Side-chain changes in a minibinder modelled against Collinsella RusA

The starting design is a 75-residue minibinder that sets its helix and third strand against the endodeoxyribonuclease RusA from Collinsella. All structures are computed, and each effect on binding comes from calculation rather than experiment.

Target sequence: MARRELIDRLEFFIPTNRVAKNGRKQGMDGLNEIVRQSRGNVHLANKRKYENERHVAKYALEAMKEAGWVADERLCFVELTFIEPDKRRDDDNVFAGAKYILDALCRPHPRGGRIIHSNGVGAFFDDDPFHVALHCKRGEPDKQNPGVRVRITRMVEDGS

Starting design: MNNFKVIFYAYNKKKKKKKKGSITISSSSSKWSNILDIALLEIKDEIKKLFKDDDDDDDDDDFKFSFEIFPDDDN

Backbone model:
């Protein structure tokens, strides 16, 4: 094949960080978990969000180092495949997790005199649809290995 | 104001029917934290309309969906 794919690809799997008391693996935090924590107080909600972002960042950073991936201003196509242990959670609940996944993948940037997303690994330049085209879907349930598969692609410039 | 195109694919598990749809959302914010909330709500509403025409079943947990979101304006 003389026509080669002119895309950069970054792929990795984020295993769940949530395990029930009895050892059963749970899906990653969705809307209900995010909302439940924030009703307690804002500090507890921020801590749980930070935990999720750090967890995502761990696997993203490993993949980025292995692939030599560095963010730039090109549009990235980000596909998130949510692997739940079963089919009980509604899709909008599950897909709400995309918020903290994207935050963890975004590069850190200043806001109000502070650096927000300080644990962001910089897989893409900004968290807007001009830098990220987002595709969310569910995969086949997996009780043994729930988590989120991430695939990031961007077009390389054609040799001109 | 920014316009974003949403393409979604919905599957009603009870009726074993698939439908595809598209919507345009507008937001003064271009951050995913805002756009995703708007998109998820509007996708659910549009899916309800699509399956309401087939039957009077109006049960959100009867459908699954996937979606893509990207900028709509290429001018």
């Amino acid at each position: 094949m003389a026509r080669r794919e002119l895309i950069d690809r970054l792929e990795f799997f984020i295993p769940t960080n949530r395990v029930a008391k009895n050892g059963r693996k749970q899906g990653m935090d969705g809307l209900n978990e995010i909302v439940r924590q924030s009703r307690g107080n804002v500090h507890l909600a921020n801590k749980r969000k930070y935990e999720n972002e750090r967890h995502v960042a761990k696997y993203a950073l490993e993949a980025m180092k292995e692939a030599g991936w560095v963010a730039d201003e090109r549009l990235c196509f980000v596909e998130l495949t949510f692997i739940e242990p079963d089919k009980r959670r509604d899709d909008d609940n599950v897909f709400a997790g995309a918020k903290y996944i994207l935050d963890a993948l975004c590069r850190p940037h200043p806001r109000g005199g502070r650096i927000i997303h300080s644990n962001g690994v910089g897989a893409f330049f900004d968290d807007d649809p001009f830098h990220v085209a987002l595709h969310c879907k569910r995969g086949e349930p997996d009780k043994q290995n729930p988590g989120v598969r991430v695939r990031i692609t961007r077009m390389v410039e054609d040799g001109s | 104001m920014n316009n974003f195109k949403v393409i979604f694919y919905a599957y009603n598990k009870k009726k074993k029917k698939k439908k595809k749809g598209s919507i345009t959302i507008s937001s003064s914010s271009s951050k995913w934290s805002n756009i995703l909330d708007i998109a998820l709500l509007e996708i659910k509403d549009e899916i309800k309309k699509l399956f309401k025409d087939d039957d009077d079943d109006d049960d959100d947990d009867d459908f699954k969906f996937s979606f893509e979101i990207f900028p709509d304006d290429d001018n």

The binder's strand pairs with a target strand, Phe67 and Ile69 forming backbone hydrogen bonds to target Cys136 and Leu134. Binder Leu40, Phe65 and Phe67 gather around target Phe95. From the binder's helix, Trp32 reaches among target Leu102, Pro129, Val132 and Leu134, while Asp37 and Lys44 form salt bridges with target Lys99 and Asp92. Each step is compared with the parent, the best design up to that point. Changes always refer to the binder.

In step 1, p.Asp37Pro + p.Asp61Ala is annotated as neutral for predicted affinity, and the parent stays. Pro37 gives up the salt bridge to target Lys99, which binder Ser33 and Leu36 now touch, so that bridge appears dispensable. Loop position 61 has no lasting contact in either form.

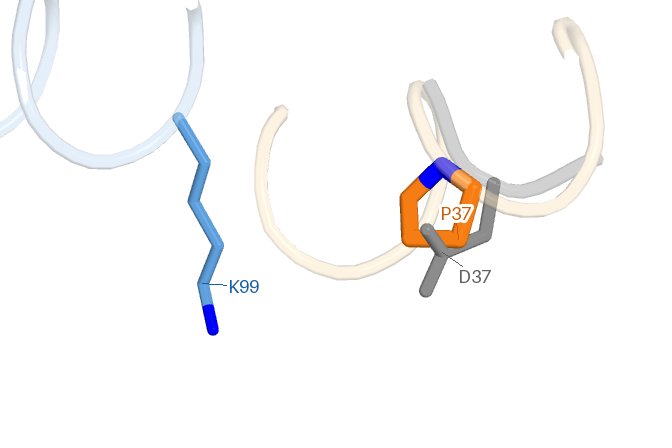
The p.Asp37Pro change beside target Lys99, with the old side chain gray, the new one orange and target residues blue. Here and below, any dashes link polar atoms that lie close in one sampled model; only those that persist from model to model count as bonds in the text.

If p.Lys31Arg + p.Phe65Tyr is introduced in step 2, binding is predicted to improve, and this becomes the parent. Loop residue Arg31 keeps the salt bridge to target Asp127 and lies against both it and target Arg111, as a flat guanidinium group can despite like charge. Tyr65 retains its hold on target Asp91 and Phe95, and binder Leu36 and Leu40 gain nonpolar contacts. Neither change can be credited alone.

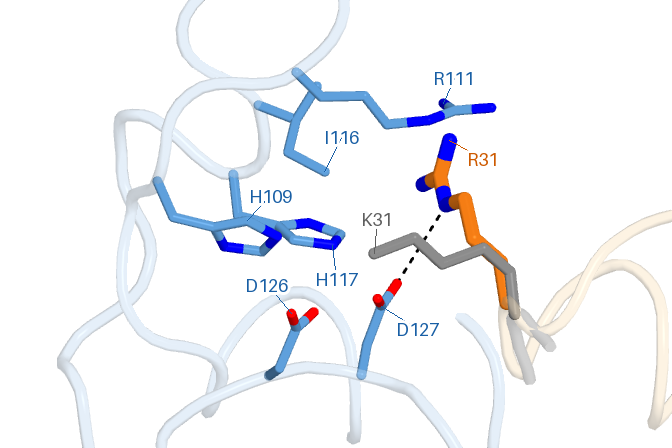
The p.Lys31Arg change near target Arg111, His117 and Asp127.

Edited by p.Asn2Tyr + p.Lys64Ser + p.Pro71Lys in step 3, the binder is expected to bind more strongly, and all three changes are carried forward. Ser64 removes a positive charge from beside target Arg138, plausibly easing repulsion. At the strand's far end, Lys71 meets target Pro129 and Phe130 as proline did, while Tyr2 makes no persistent contact.

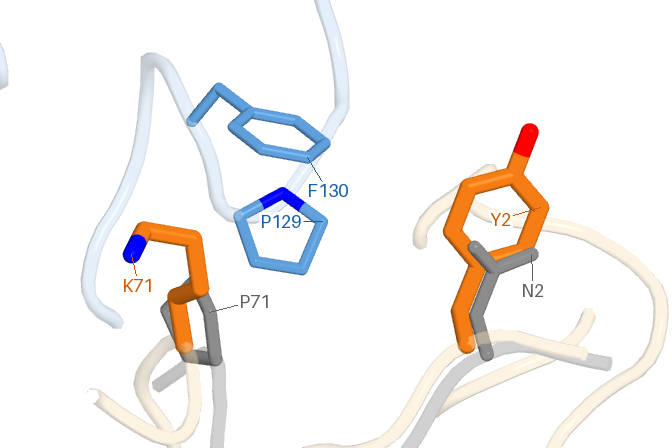
The p.Pro71Lys and p.Asn2Tyr changes with target Pro129 and Phe130.

The step 4 entry, p.Trp32Ile + p.Ile38Gln + p.Phe63Tyr, is predicted to be neutral, leaving the parent in place. Ile32 loses tryptophan's hydrogen bond to the backbone of target Asp128 but still touches target Leu102 and Val132. New hydrogen bonds from binder Ser33 to target Asp103 and Asp127 may compensate. Position 38 stays off the interface and 63 at its margin.

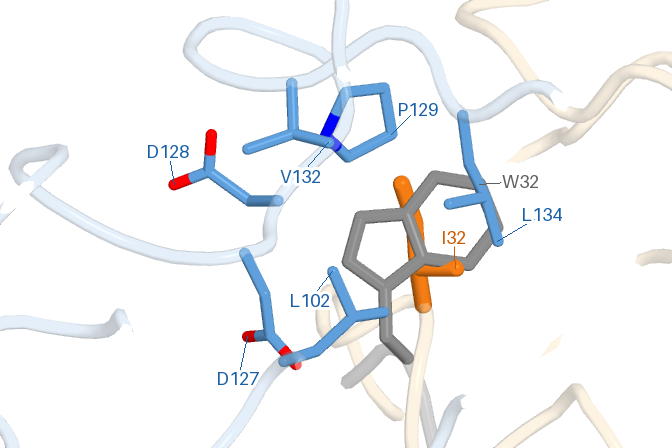
The p.Trp32Ile change among target Leu102, Asp127, Val132 and Leu134.

In step 5, p.Arg31Gln + p.Ile35Leu + p.Tyr65Trp + p.Ser66Asp is annotated as sharply reducing predicted affinity, and is dropped. Gln31 exchanges the salt bridge with target Asp127 for a hydrogen bond to target Arg111. The bulkier Trp65 extends to target Asp92, while Leu35 and Asp66 keep their partners, target Pro129 and Lys137. The contacts single out no cause.

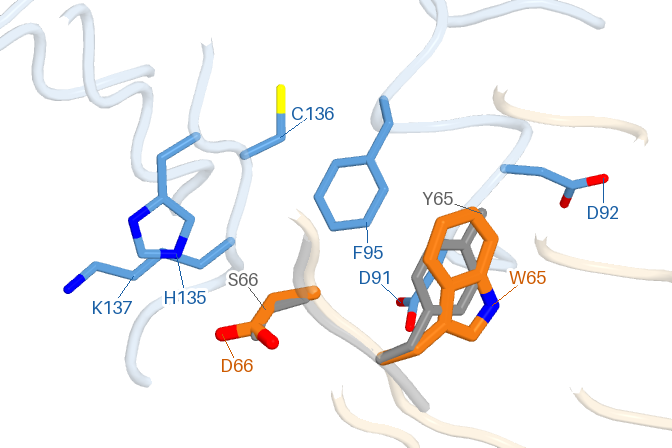
The p.Tyr65Trp and p.Ser66Asp changes near target Asp91, Asp92, Phe95 and Lys137.

If p.Trp32Ile + p.Asp55Ile + p.Asp59Lys is introduced in step 6, predicted binding stays about the same, so the parent is retained. Ile32 touches target Val132 and Leu134 and preserves the backbone bond to target Asp127, which suggests that a ring is unnecessary here. Both loop changes lack stable target contacts.

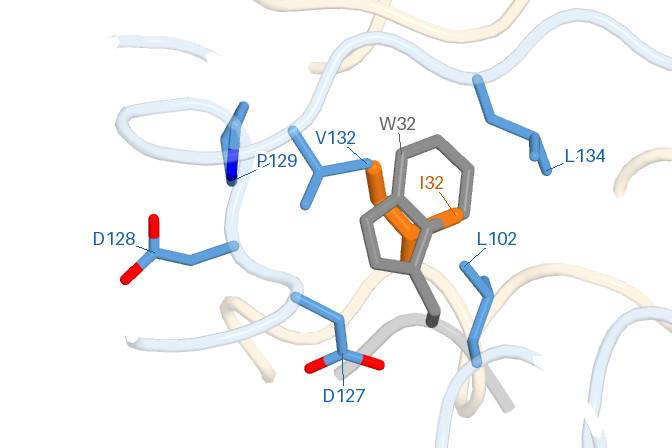
The p.Trp32Ile change facing target Asp127, Asp128, Val132 and Leu134.

Edited by p.Lys15Asp + p.Trp32Ile in step 7, the binder is expected to bind about as strongly as the parent, which remains. Ile32 sits as in step 6, and loop position 15 engages nothing. The salt bridge from binder Asp37 to target Lys99 disappears, again without evident cost.

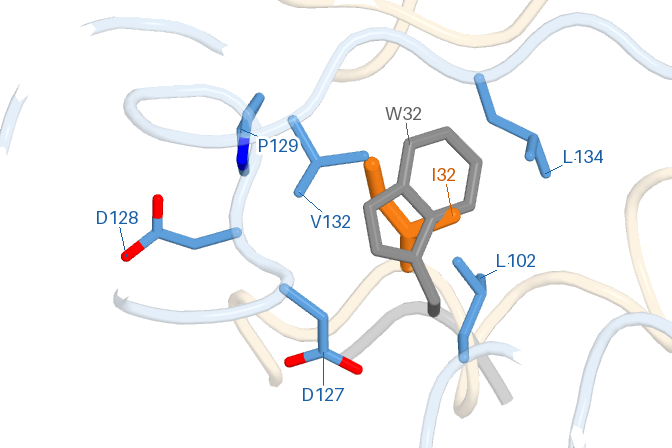
The p.Trp32Ile change with target Asp127, Pro129, Val132 and Leu134.

The step 8 entry, p.Arg31Leu + p.Leu36Tyr + p.Glu68Asp, is predicted to be strongly unfavorable and is discarded. Leu31 cannot form a salt bridge with target Asp127. Tyr36 places a ring against target Ala98, Lys99 and Leu134, where leucine may fit better. New hydrogen bonds, from Tyr36 to the backbone of target Phe95 and from Asp68 to target His135, do not rescue the combination.

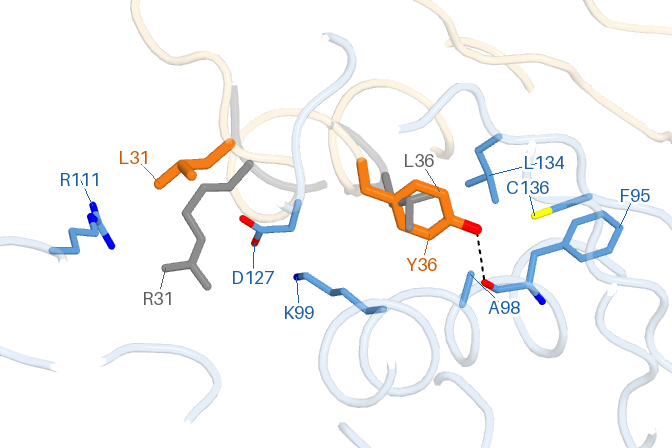
The p.Leu36Tyr and p.Arg31Leu changes near target Phe95, Ala98, Lys99, Arg111 and Asp127.

In step 9, p.Trp32Phe + p.Ile43Phe + p.Tyr65Phe is annotated as greatly reducing predicted affinity, and is not kept. Phe32 keeps tryptophan's neighbors but loses the hydrogen bond to target Asp128, and Phe65 still covers target Phe95. The contacts explain little. Helix residue Phe43 does not engage the target and might instead disturb the binder's own fold.

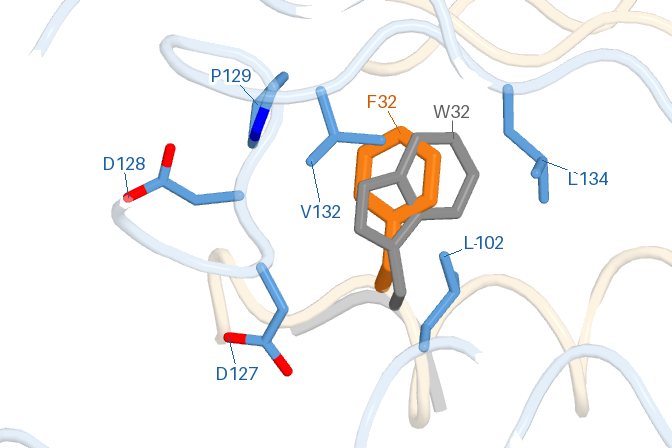
The p.Trp32Phe change among target Leu102, Pro129, Val132 and Leu134.

If p.Leu36Met + p.Asp37Trp is introduced in step 10, binding is predicted to weaken greatly, and the parent stands. Met36 retains target Ala98 but loses target Lys99 and Leu134. Trp37 trades its salt bridge for contact with target Leu31 and Ala96. Since that bridge seemed dispensable earlier, poorer fit at 36 or bulk at 37 is the likelier cause.

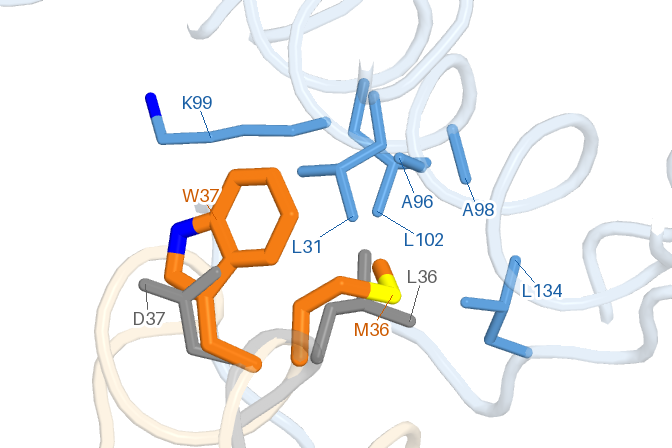
The p.Leu36Met and p.Asp37Trp changes near target Leu31, Ala96, Ala98 and Lys99.

Edited by p.Asp37Asn + p.Phe67Leu in step 11, the binder is expected to bind less strongly, and the pair is dropped. Asn37 lets go of target Lys99. Leu67 preserves the strand pairing with target Cys136 but no longer reaches target Phe95, and this lost aromatic contact is the more plausible explanation.

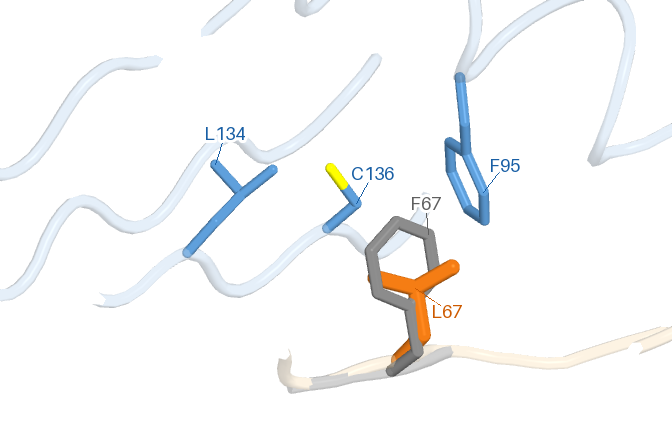
The p.Phe67Leu change beside target Phe95, Leu134 and Cys136.

The step 12 entry, p.Ser30Ala + p.Arg31Lys + p.Trp32Met, is predicted to be neutral, and the parent is unchanged. Flexible, nonpolar Met32 still covers target Leu102, Val132 and Leu134, while Ala30 remains peripheral. Lys31 only grazes target Asp127, so losing that salt bridge is unlikely by itself to explain steps 5 and 8.

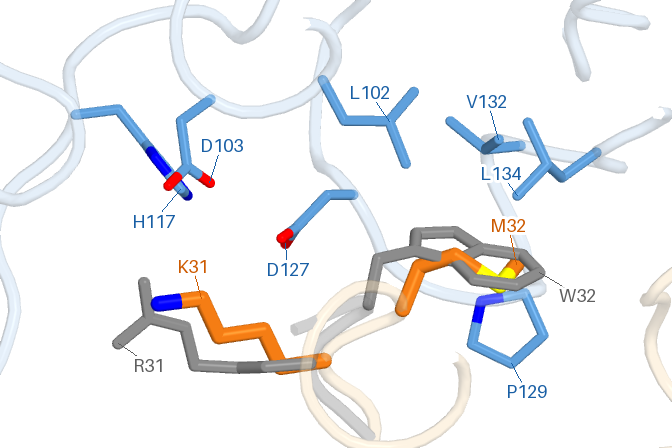
The p.Trp32Met and p.Arg31Lys changes near target Leu102, Asp127, Val132 and Leu134.

In step 13, p.Trp32Arg + p.Glu68Arg is annotated as reducing predicted affinity, and is set aside. Arg32 keeps most of tryptophan's contacts and bonds to the backbone of target Val132, but brings a charge among nonpolar side chains, which is probably costly. Arg68 still rests against target His135, and its reversed charge could also contribute.

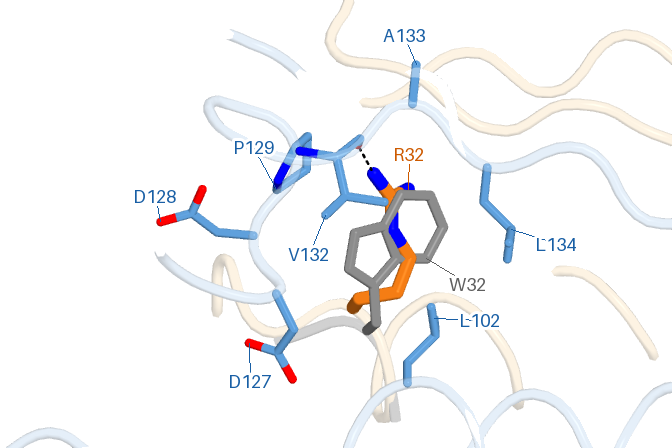
The p.Trp32Arg change among target Leu102, Pro129, Val132 and Leu134.

If p.Trp32Asp + p.Leu40Gln is introduced in step 14, predicted binding weakens severely, and the variant is discarded. It cannot be placed reliably, so its contacts are unknown. On the parent's geometry, Asp32 would put negative charge near target Asp127 and Asp128, and Gln40 a polar group against target Phe95 and Ala96.

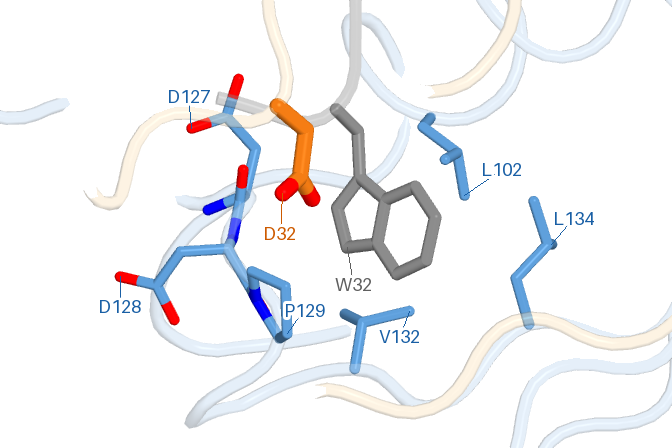
The p.Trp32Asp change laid onto the parent's pose, near target Asp127, Asp128 and Leu134.

Edited by p.Leu36Phe + p.Leu40Phe + p.Phe63Trp in step 15, the binder is expected to bind far less strongly, so the parent stays. Phe36 adds target Leu102 to its neighbors, Phe40 keeps target Phe95 and Ala96, and Trp63 hardly meets target Asp91. Lost contact is thus a poor explanation, and the rings may simply crowd the helix face.

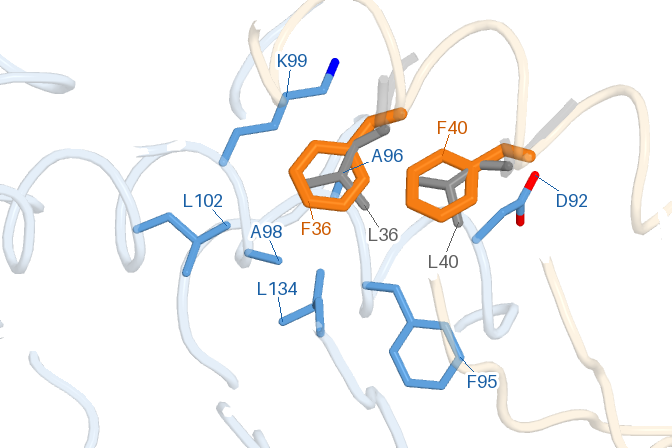
The p.Leu36Phe and p.Leu40Phe changes against target Phe95, Ala96, Ala98 and Leu102.

The step 16 entry, p.Trp32Ile + p.Tyr65Phe, is predicted to be neutral and is not adopted. Ile32 meets target Leu102, Val132 and Leu134, and Phe65 holds target Asp91 and Phe95. The tyrosine hydroxyl appears unnecessary, which shifts suspicion for step 9 toward Phe32 or Phe43.

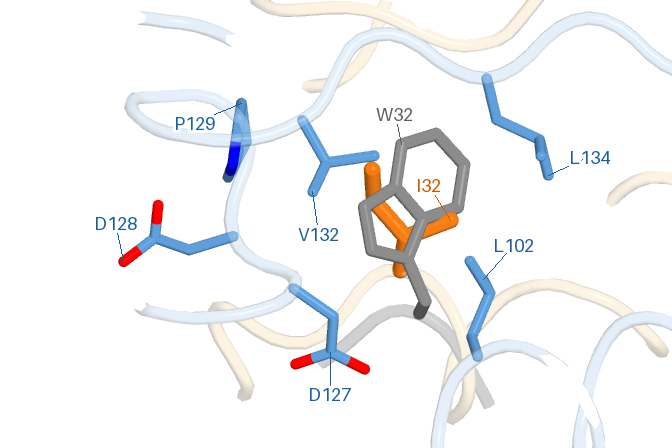
The p.Trp32Ile change near target Leu102, Asp127, Val132 and Leu134.

In step 17, p.Phe4Tyr + p.Trp32Ile + p.Asn34Asp + p.Asp58Ile is annotated as enhancing predicted affinity, and becomes the parent. On the first strand, Tyr4 reaches target Pro129, which the parent's phenylalanine did not reliably do. Ile32 touches that proline too, and binder Arg31 gains a salt bridge to target Asp103. Asp34 and Ile58 have no direct partners. Because Ile32 was neutral in other combinations, the gain probably depends on the accompanying changes.

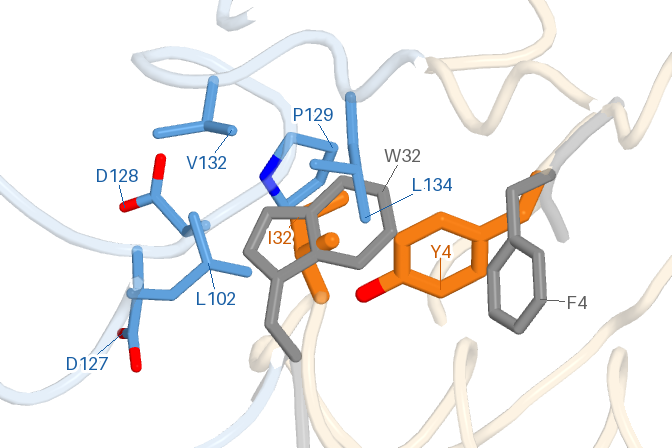
The p.Trp32Ile and p.Phe4Tyr changes around target Pro129, Val132 and Leu134.

If p.Ile32Val + p.Phe67Glu + p.Lys71Asp is introduced in step 18, binding is predicted to weaken drastically, and the parent is kept. No dependable pose emerges. Glu67 would replace the ring beside target Phe95 with a charge, consistent with the concern in step 11, but a smaller Val32 or an acidic Asp71 by target Pro129 and Phe130 may share responsibility.

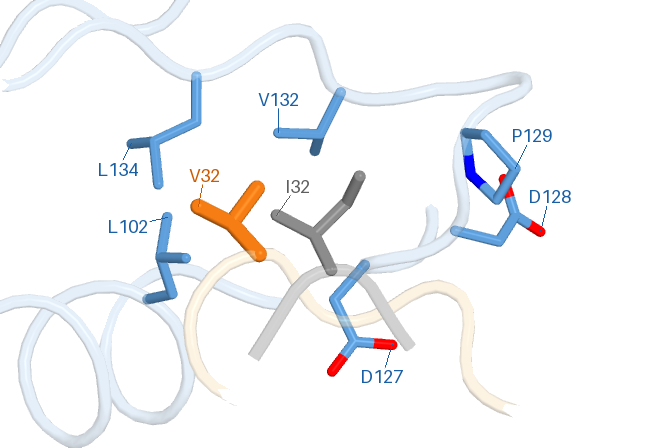
The p.Ile32Val change laid onto the parent's pose, near target Pro129, Val132 and Leu134.

Edited by p.Ser30Tyr + p.Lys44Asn + p.Ser64Lys + p.Tyr65Ile in step 19, the binder is expected to bind much less strongly, and the changes are dropped. Tyr30 gains a hydrogen bond to target Arg111, but Asn44 loses the salt bridge to target Asp92 and Ile65 loses target Phe95. Lys64 also returns positive charge near target Arg138. Any of these last three could contribute.

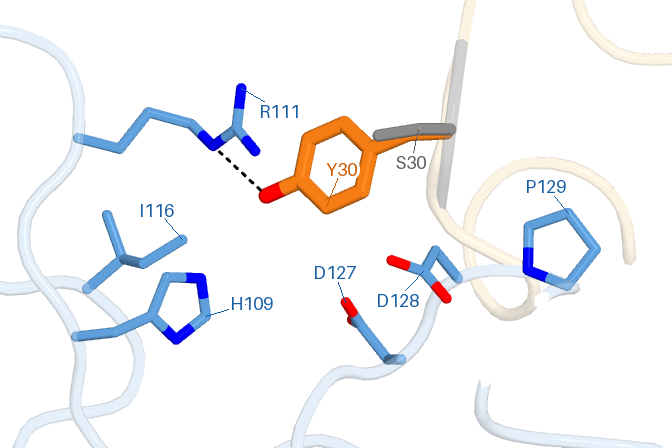
The p.Ser30Tyr change near target Arg111, Asp127 and Asp128.

The best design overall is that of step 17, which also carries the changes from steps 2 and 3. Its interface is modelled with confidence, and its predicted binding far exceeds that of the start.

Final design: MYNYKVIFYAYNKKKKKKKKGSITISSSSSRISDILDIALLEIKDEIKKLFKDDDDDIDDDDFSYSFEIFKDDDN

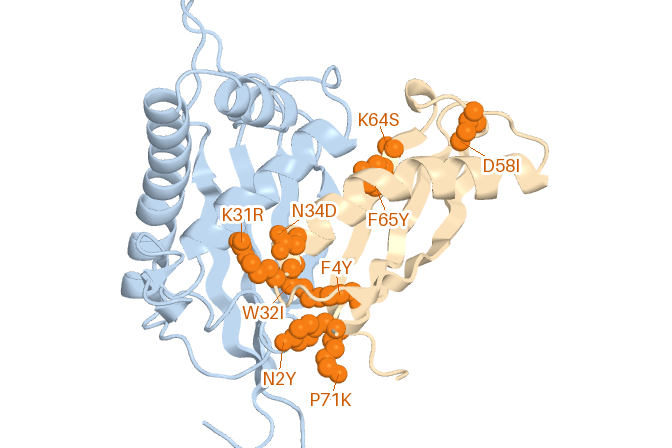
The final complex, with the target pale blue, the binder pale orange and side chains that differ from the start as orange spheres.

The predictions favor a binder strand paired with target Leu134 and Cys136, with Phe67 and either tyrosine or phenylalanine at 65 against target Phe95. On the binder's helix, they favor leucine at 36 and 40, facing target Phe95, Ala96, Ala98 and Lys99, and a nonpolar residue at 32 against target Val132 and Leu134, where tryptophan, isoleucine and methionine all serve. Around this core, the best model has binder Tyr2, Tyr4 and Lys71 over target Pro129 and Phe130, Arg31 bridging target Asp103 and Asp127, and Lys44 paired with target Asp92. The salt bridge from binder Asp37 appears optional.

Since changes came in groups, what to avoid is inferred: charge at binder position 32, larger rings at 36, 40 or 65, a polar residue at 40, loss of the ring at 65 or 67, and positive charge at 64 beside target Arg138.